# A nanobody against a DUF1798 family protein

A phenylalanine on a helix, with lysines, an arginine and acidic residues around the same site, gave this surface its mixed oily and charged character. It belonged to our target, a DUF1798 family protein from Piscibacillus halophilus, and the binder was a nanobody. Every structure and every shift in binding here came from computation, and none was checked by experiment.

Target sequence: MRLTEEIKNRDLEEMHHRYFYERKFDRKNYDDFNLMKQEATPVFEKIEKWEEEANTHVHKLPIFPNQIKNTKDNIEIMILHSYFNDVRKKRFVELYQSVQYNLNLILDQ

Starting nanobody: QVQLVESGGGLVQAEGSLRLSCLVSGDFFGLYIAGWYRQAPGKQREFVARINLLDRTKYADSVRGRFTISKDNSKKTLYLQMGSLQPEDTAVYYCRLVFNDDYWGQGTQVTVSS

Here is the predicted structure of the unmutated complex.
């Protein structure tokens, strides 16, 4: 699954970098809201396509359908946290590790 | 601070309809990821519907085709249109907003009589 590799190697790493090293976006700032929405929209679209593709092939994958749903939900949450940096570091790392684990299960098959 | 206030619950006859609303207060722009859950007496809270940043929706199998989730970002309001209601839909319905933590409303009771 090409999208799985893209999400793991590009989008997930961009979220990690943004959370730790880039400026914190302000939910009270209209320009920050618009910039976040503009930048995140194609990533949200990509993970929608990823979920559809993964569900179509789930019978061939070493994961259950609820793991696909949880991975998508966690990625969406991480996108928001990576911009607003409004969650504790431990929580962000837990989400990152959970997503990475599930994506690796799919890729290592 | 973020607060969620549900409304629109009540008593309705089977095959009836209700529209739930969830008003979200706080100094921010738009709703991003939100949803509805429900809890019947003696049961665990269960997923009903979810809507994301792109207005893409997902439903529990038990409500697909009968319920519709929507949101109005300018009003910071989440909606659940419930149709073809059955007694098994009886529950307390909670709205949920995903922010830095999960925020939940206090719930609104929906009771469907035979």
């Amino acid at each position: 699954m090409r999208l799985t590799e893209e999400i793991k190697n590009r989008d997930l790493e961009e979220m990690h970098h943004r959370y730790f090293y880039e400026r914190k976006f302000d939910r009270k700032n209209y320009d920050d809201f618009n910039l976040m929405k503009q930048e995140a929209t194609p990533v949200f679209e990509k993970i929608e396509k990823w979920e559809e593709e993964a569900n179509t092939h789930v019978h061939k994958l070493p994961i259950f359908p609820n793991q696909i749903k949880n991975t998508k939900d966690n990625i969406e949450i991480m996108i928001l946290h990576s911009y607003f940096n409004d969650v504790r570091k431990k929580r962000f790392v837990e989400l990152y590790q959970s997503v990475q684990y599930n994506l690796n299960l799919i890729l290592d098959q | 601070q973020v607060q969620l206030v549900e409304s629109g619950g009540g008593l309705v006859q089977a095959e009836g309809s209700l529209r739930l609303s969830c008003l979200v207060s706080g100094d921010f722009f738009g709703l991003y990821i939100a949803g509805w859950y429900r809890q019947a007496p003696g049961k665990q809270r269960e997923f009903v519907a979810r809507i994301n940043l792109l207005d893409r929706t997902k439903y529990a199998d038990s409500v697909r085709g009968r319920f519709t989730i929507s949101k109005d970002n300018s009003k910071k309001t989440l909606y659940l249109q419930m149709g073809s209601l059955q007694p098994e839909d009886t529950a307390v319905y909670y709205c949920r907003l995903v922010f830095n933590d999960d925020y939940w409303g206090q719930g609104t009771q929906v009771t469907v009589s035979s």

Numbering runs sequentially along each chain, without an antibody scheme. A script chose the replacements, all in the nanobody, and each candidate was built on and compared with the best design so far, the incumbent.

## The binding loops and the surface around target F33

The first candidate changed F to Y at position 29 and I to N at 33 in CDR1, and V to Y at 98 in CDR3. The phenylalanine had rested against target K28, N29, Y30 and F33, the isoleucine against target E76 and L80, and the valine against target I77. The combination was predicted to weaken binding greatly. No reliable pose emerged, and no single replacement could be blamed.

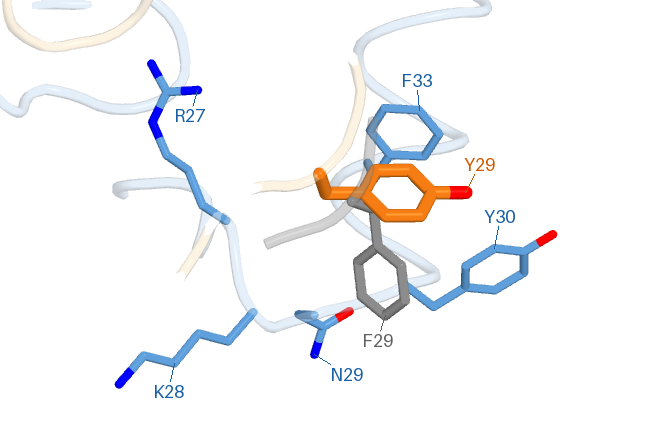
F to Y at position 29, overlaid on the earlier pose, with the old side chain gray, the new one orange, and target R27, K28, N29, Y30 and F33 blue. Here and below, any dashes link polar atoms that lie close in one sampled model; some don't hold up in repeat predictions, and the text doesn't count them.

Next came F to K at position 28, where the ring had leaned on target R27. This was predicted to weaken binding severely, and the nanobody could not be placed with confidence. A lysine may have been repelled by the target's positive R27 and K28.

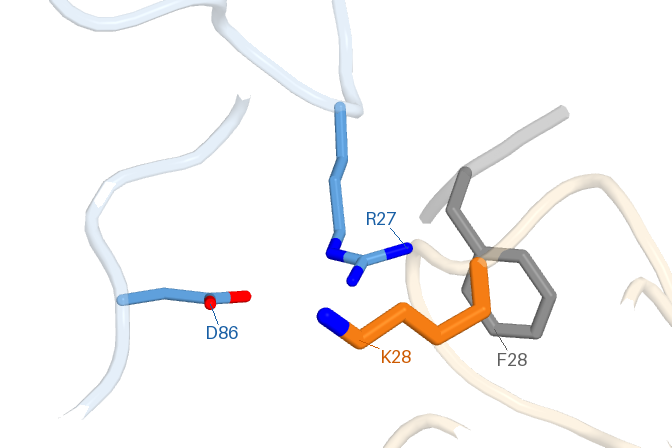
F to K at position 28, overlaid on the earlier pose beside target R27 and D86.

Another candidate combined Y to W at position 32, F to Y at 99 and N to S at 100. The tyrosine had touched target F33, M36, L80 and F84, while the other two met target R27 and D86, respectively. Predicted binding weakened sharply. With no dependable pose, the cause remained open.

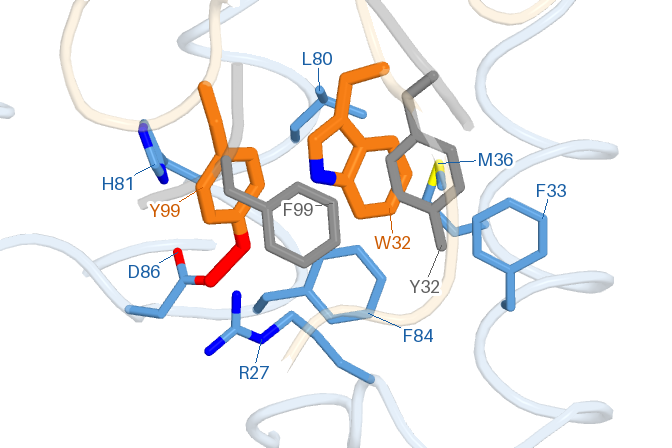
F to Y at position 99 and Y to W at 32, among target R27, F33, M36, L80 and F84.

Within CDR1, F to H at position 28, F to Y at 29 and I to P at 33 altered residues that had covered target R27 through Y30, plus F33, E76 and L80. Together they were predicted to weaken binding greatly, leaving the docking uncertain. Proline might have distorted the backbone, although its effect was not isolated.

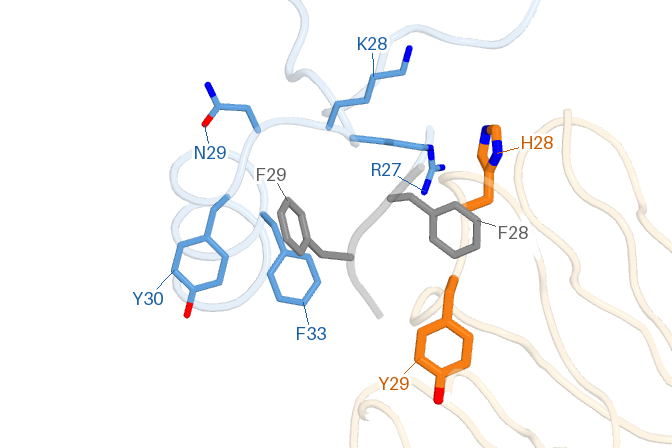
F to Y at position 29 and F to H at 28, overlaid on the earlier pose near target R27, K28, Y30 and F33.

A lone replacement, N to H at position 100, changed a residue lying against target D86. The prediction was much weaker binding, with no trustworthy pose. Perhaps the ring fitted poorly in this version of CDR3, but the contacts offered no clear explanation.

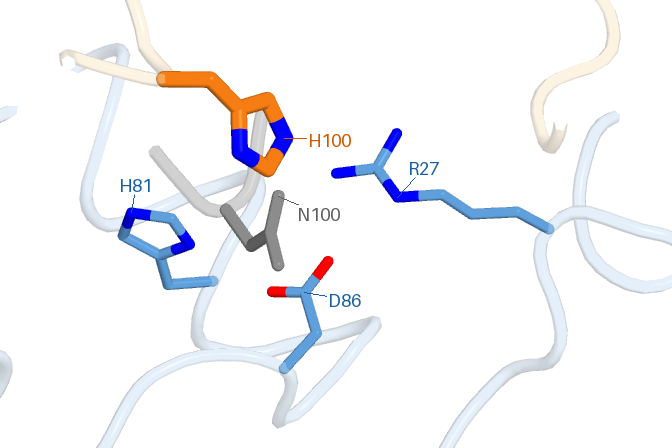
N to H at position 100, overlaid on the earlier pose with target R27, H81 and D86.

Then I to N at position 33 was tried alone, removing the isoleucine that met target E76 and L80. It too was predicted to weaken binding greatly, and no pose was convincing. Asparagine is similar in size but polar, which suggested that this position needed a nonpolar surface.

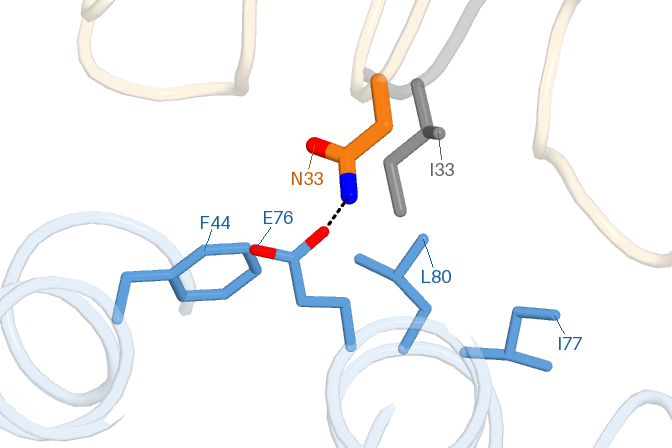
I to N at position 33, with target F44, E76, I77 and L80.

Y to V at position 32 came with two CDR2 replacements, L to W at 53 and L to T at 54. The tyrosine had lain on the hydrophobic patch around target F33; both leucines had touched target F44, and the second also reached T41 and E45. Modelled binding became far weaker, without a credible pose. Crowding and lost packing were both possible causes.

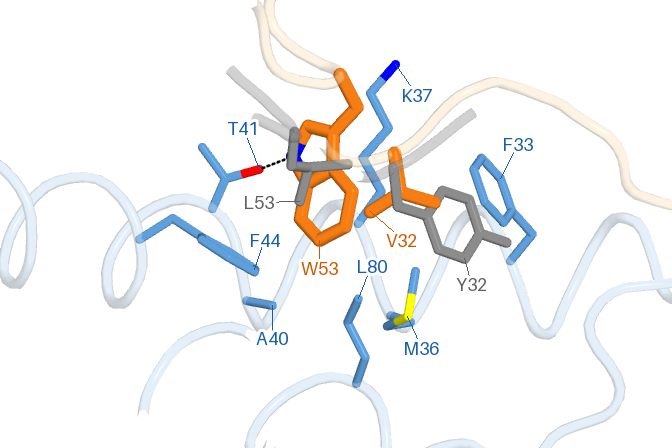
L to W at position 53 and Y to V at 32, near target F33, M36, K37, F44 and L80.

## CDR3, CDR1 and the stretch from target N74 to D86

Still on the starting design, a candidate changed G to R at position 30, V to R at 98 and F to Y at 99. The glycine had made no lasting contact, the valine had touched target I77, and the phenylalanine target R27. This set was predicted to strengthen binding greatly, and it became the incumbent.

The nanobody shifted on the target. Its R30 hydrogen-bonded to the backbone of target R27 and lay against target Y30 and F33. Its R98 kept the contact with target I77 and added a hydrogen bond to N74, while its Y99 nestled against target L80, H81 and D86, hydrogen-bonding to that aspartate. CDR1 rearranged its contacts, with binder L31 now meeting target R27 and F33. Each new side chain could both pack and hydrogen-bond, which probably suited this mixed surface, though the credit belonged to the group.

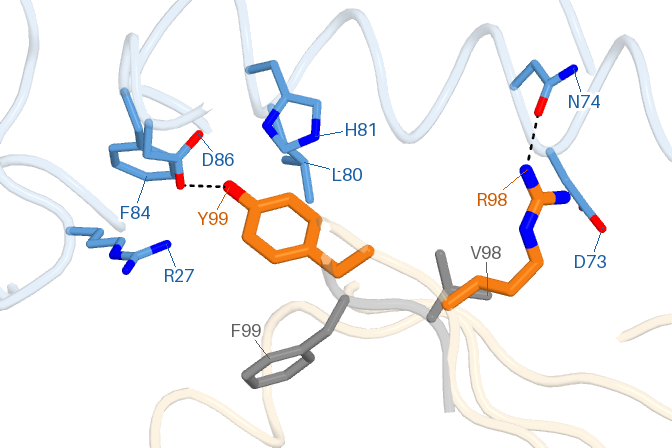
F to Y at position 99 and V to R at 98, with the old binder overlaid on the new pose near target N74, L80, H81 and D86.

Y to A at position 32 then trimmed a ring that, since the shift, had no consistent partner on the target. The replacement was predicted to strengthen binding and was carried forward. Alanine made no stable contact either, but binder D27 gained salt bridges to target R27 and K28 as binder F28 withdrew from them, and binder Y99 reached target R27. Removing unused bulk may have let the neighbouring residues settle.

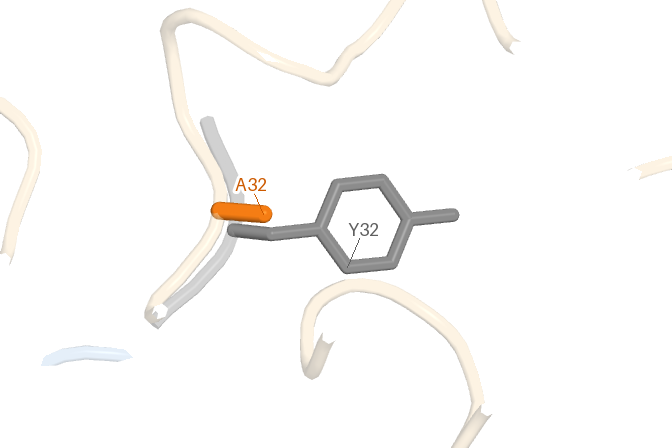
Y to A at position 32, with no target residue near enough to draw.

## The polar flanks around target E48 and D86

The following candidate made F to I at position 28, R to T at 56 and K to N at 58. The phenylalanine had only grazed target R27, whereas the arginine had formed salt bridges with target E45 and E48, and the lysine with target E51. Predicted binding strengthened, and all three entered the incumbent.

Binder I28 stayed peripheral, T56 rested on target E48, and binder N58 hydrogen-bonded to target E48 and K72. The framework's Y37 gained a hydrogen bond to target K69, although binder R96 also came near that like charge. Shorter, neutral side chains may have fitted this flank well enough to outweigh the lost salt bridges.

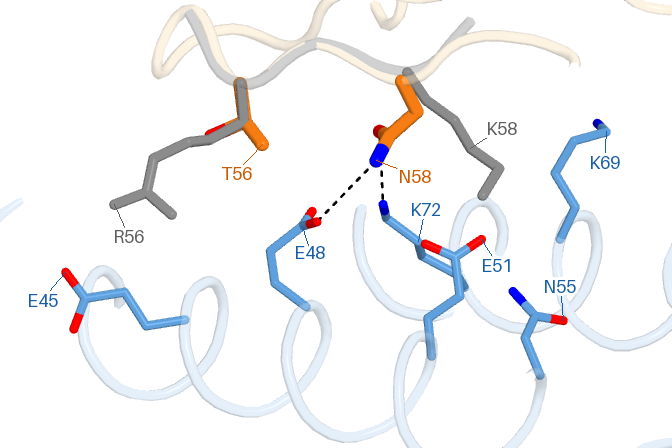
K to N at position 58 and R to T at 56, with target E45, E48, E51, K69 and K72.

I to F at position 28 was then joined by R to I at 98 and N to T at 100. The arginine had engaged target N74 and I77 while sitting near the positive R91; position 28 had brushed target R27, and position 100 target H81, D86 and V87. Binding was predicted to stay about the same, so the incumbent remained. Binder I98 lay against target D73 and I77, and binder T100 against target D86 and V87. Added packing and less repulsion may have offset the lost hydrogen bond.

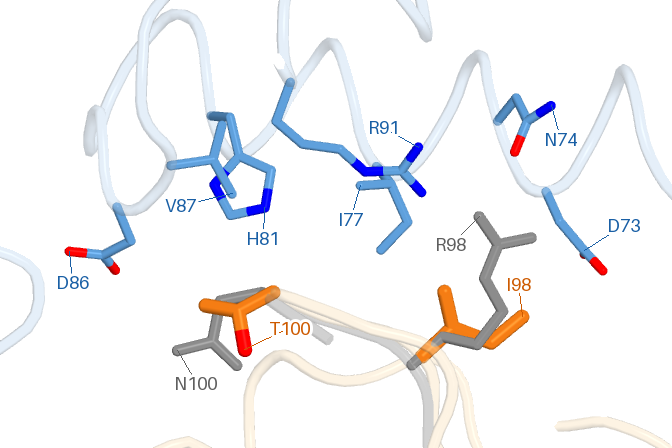
R to I at position 98 and N to T at 100, among target D73, N74, I77, D86, V87 and R91.

## The hydrophobic face around target F44 and L80, and its rim

L to G at position 54 removed a side chain that had lain across target K37 and F44. That alone was predicted to weaken binding greatly. Glycine held no contact, and binder Y37, L53 and N58 each lost an interaction too. The leucine probably helped seat CDR2, and glycine's flexibility may have added to the cost.

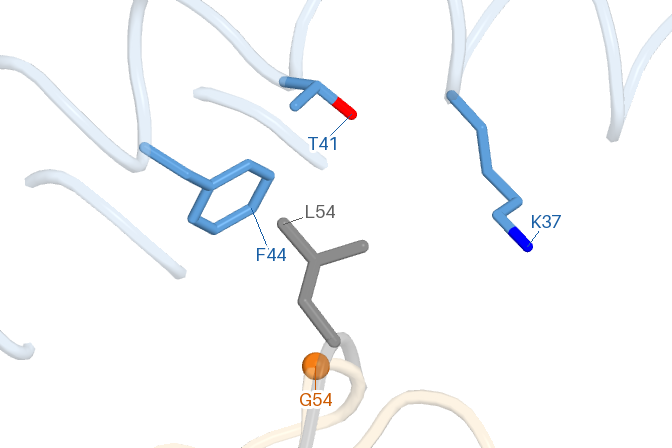
L to G at position 54, beside target K37, T41 and F44.

The next candidate carried D to R at position 27, L to R at 53 and Y to F at 99. The aspartate had paired with target R27 and K28, the leucine had touched target F33, F44 and L80, and the tyrosine had hydrogen-bonded to target H81 and D86. Much weaker binding was predicted, with no reliable placement. Charge repulsion, a charge in an oily patch and a missing hydroxyl were all plausible contributors.

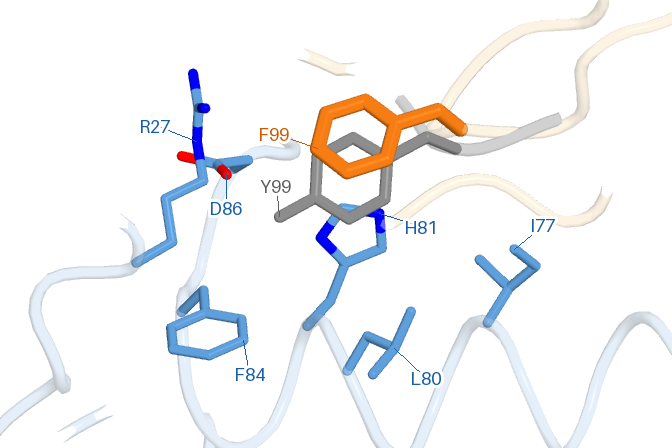
Y to F at position 99, overlaid on the earlier pose with target R27, L80, H81 and D86.

R to D at position 30, L to I at 54 and Y to E at 99 came together. On the target, the arginine had met F33, the leucine K37 and F44, and the tyrosine R27, L80, H81 and D86. The trio was predicted to weaken binding severely. Binder I54 preserved the leucine's contacts, but D30 found no steady partner and E99 merely skimmed target I77. The acids were the likelier cause, especially a glutamate placed near target D86.

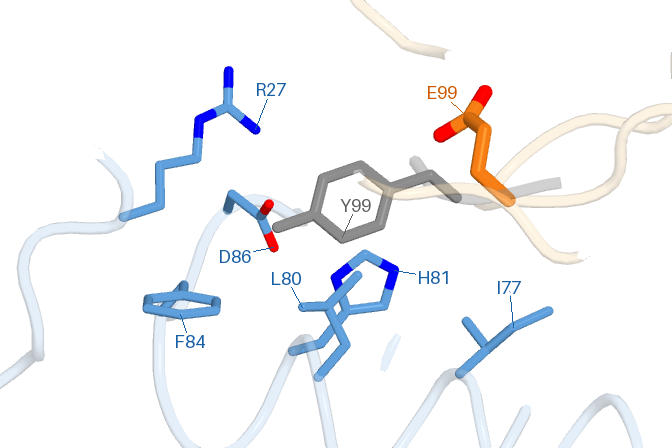
Y to E at position 99, with target R27, I77, L80, H81 and D86.

Another set comprised L to I at position 31, R to A at 50 and L to H at 53. Both leucines had contacted target F33, among other residues, and the arginine had made salt bridges to target D73 and E76. Computed binding weakened steeply, and the pose was unresolved. Losing the partner of those acids, or disturbing the hydrophobic packing, could have explained it.

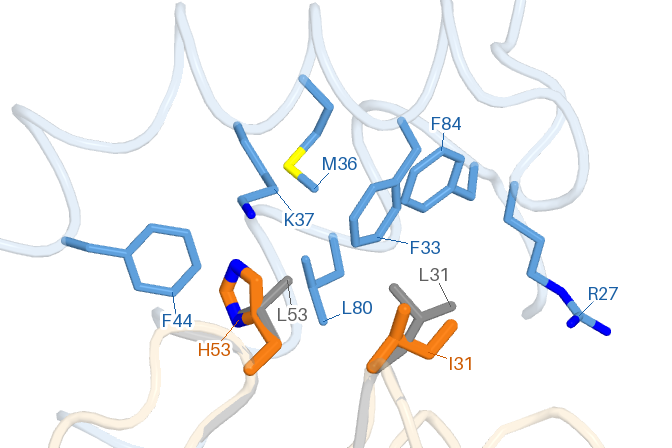
L to H at position 53 and L to I at 31, overlaid on the earlier pose near target R27, F33, F44 and L80.

R to K at position 30 accompanied Y to L at 99 and N to Y at 100. The arginine had leaned on target F33, the tyrosine had engaged target R27, L80, H81 and D86, and the asparagine had made only glancing contacts. Predicted binding was essentially unchanged, and the incumbent stayed.

Binder K30 still touched target F33, and binder L99 kept the backbone hydrogen bond with target H81. The new Y100 hydrogen-bonded to target R27 and D86 and lay against H81, D86 and V87. It seemed to have taken over part of its neighbour's job.

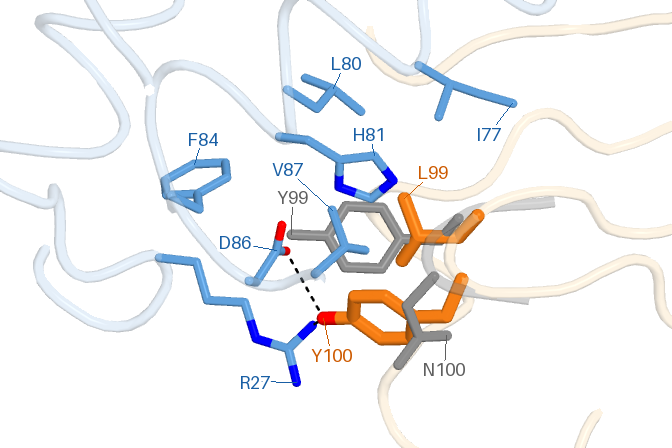
Y to L at position 99 and N to Y at 100, among target R27, H81, D86 and V87.

I to Y at position 33 was combined with L to M at 53 and Y to N at 99. On the target, the isoleucine had touched D73 and I77, the leucine F33, F44 and L80, and the tyrosine the patch around H81. These were predicted to weaken binding greatly, and no convincing complex formed in the model. With all three loops altered, the cause could not be assigned.

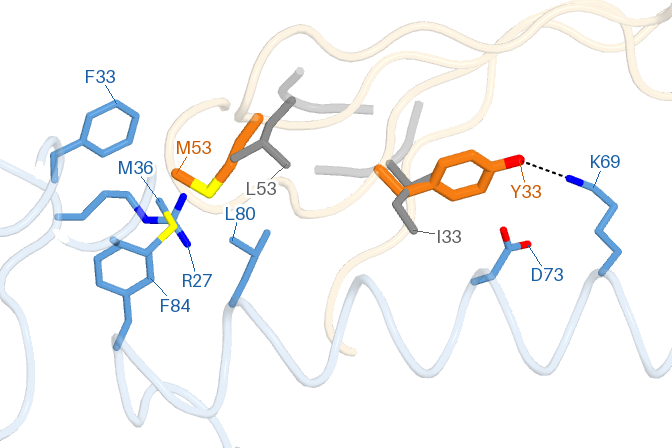
L to M at position 53 and I to Y at 33, with target F33, M36, D73, L80 and F84.

A further candidate made R to I at position 30, I to Y at 33 and N to P at 58. Their target partners had been F33 for the arginine, D73 and I77 for the isoleucine, and E48 and K72 for the asparagine. Again the prediction was far weaker binding.

Binder Y33 hydrogen-bonded to target D73 and E76, but binder I30 scarcely reached target F33 and the proline held no contact. Binder R50 lost its salt bridge to target E76, and the framework's Y37 and F47 let go of target K69. The new bonds apparently did not repay those losses.

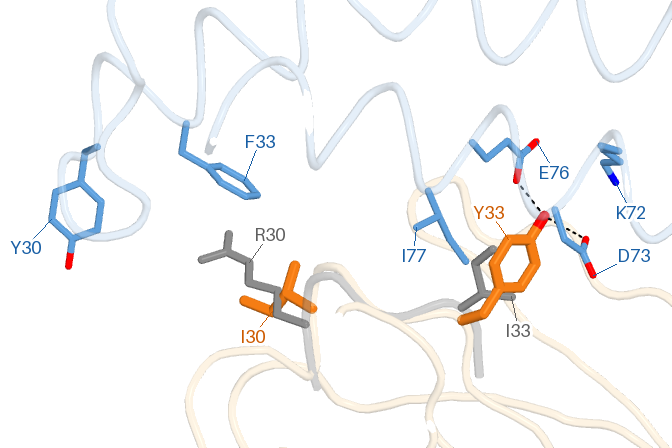
I to Y at position 33 and R to I at 30, near target Y30, F33, D73, E76 and I77.

## The whole interface

The best design overall carried F to I at position 28, G to R at 30, Y to A at 32, R to T at 56, K to N at 58, V to R at 98 and F to Y at 99. Together these were predicted to strengthen binding greatly over the start, with a confidently modelled interface.

Final nanobody: QVQLVESGGGLVQAEGSLRLSCLVSGDIFRLAIAGWYRQAPGKQREFVARINLLDTTNYADSVRGRFTISKDNSKKTLYLQMGSLQPEDTAVYYCRLRYNDDYWGQGTQVTVSS

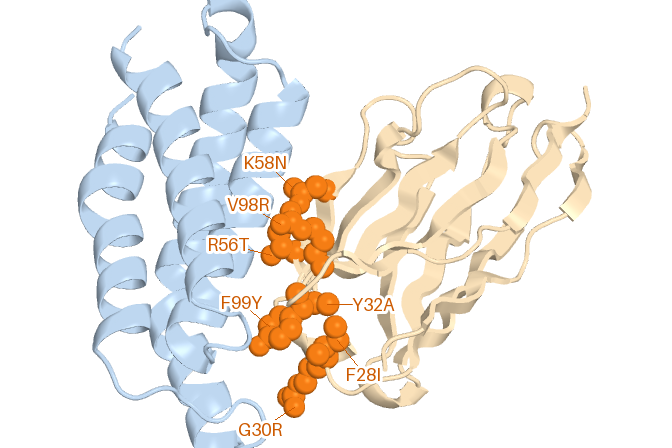
The final complex, with the target pale blue, the binder pale orange and side chains that differ from the start as orange spheres.

What did this target want? The predictions favored aliphatic side chains at binder positions 31, 33, 53 and 54, covering target F33, F44, I77 and L80, with the most direct evidence for isoleucine at 33 and leucine at 54. Around that core they favored matched polar partners: aspartate at 27 for target R27 and K28, arginine at 50 for target D73 and E76, and short, neutral residues at 56 and 58 near target E48.

They also favored a long basic side chain at position 30, a small one at 32 in the shifted pose, and a CDR3 tyrosine able to reach target D86. That tyrosine served at 99 or, alongside other replacements, about equally at 100. Position 98 accepted arginine or isoleucine against target I77, each tested only in combination.

The replacements to avoid were those that stripped nonpolar surface from position 33 or 54 and, in the starting pose, lysine at 28 or histidine at 100. Acids at 30 and 99, tyrosine at 33 and every departure from leucine at 53 appeared only in combinations predicted to bind far more weakly, so they deserved caution, although their individual effects remained unknown.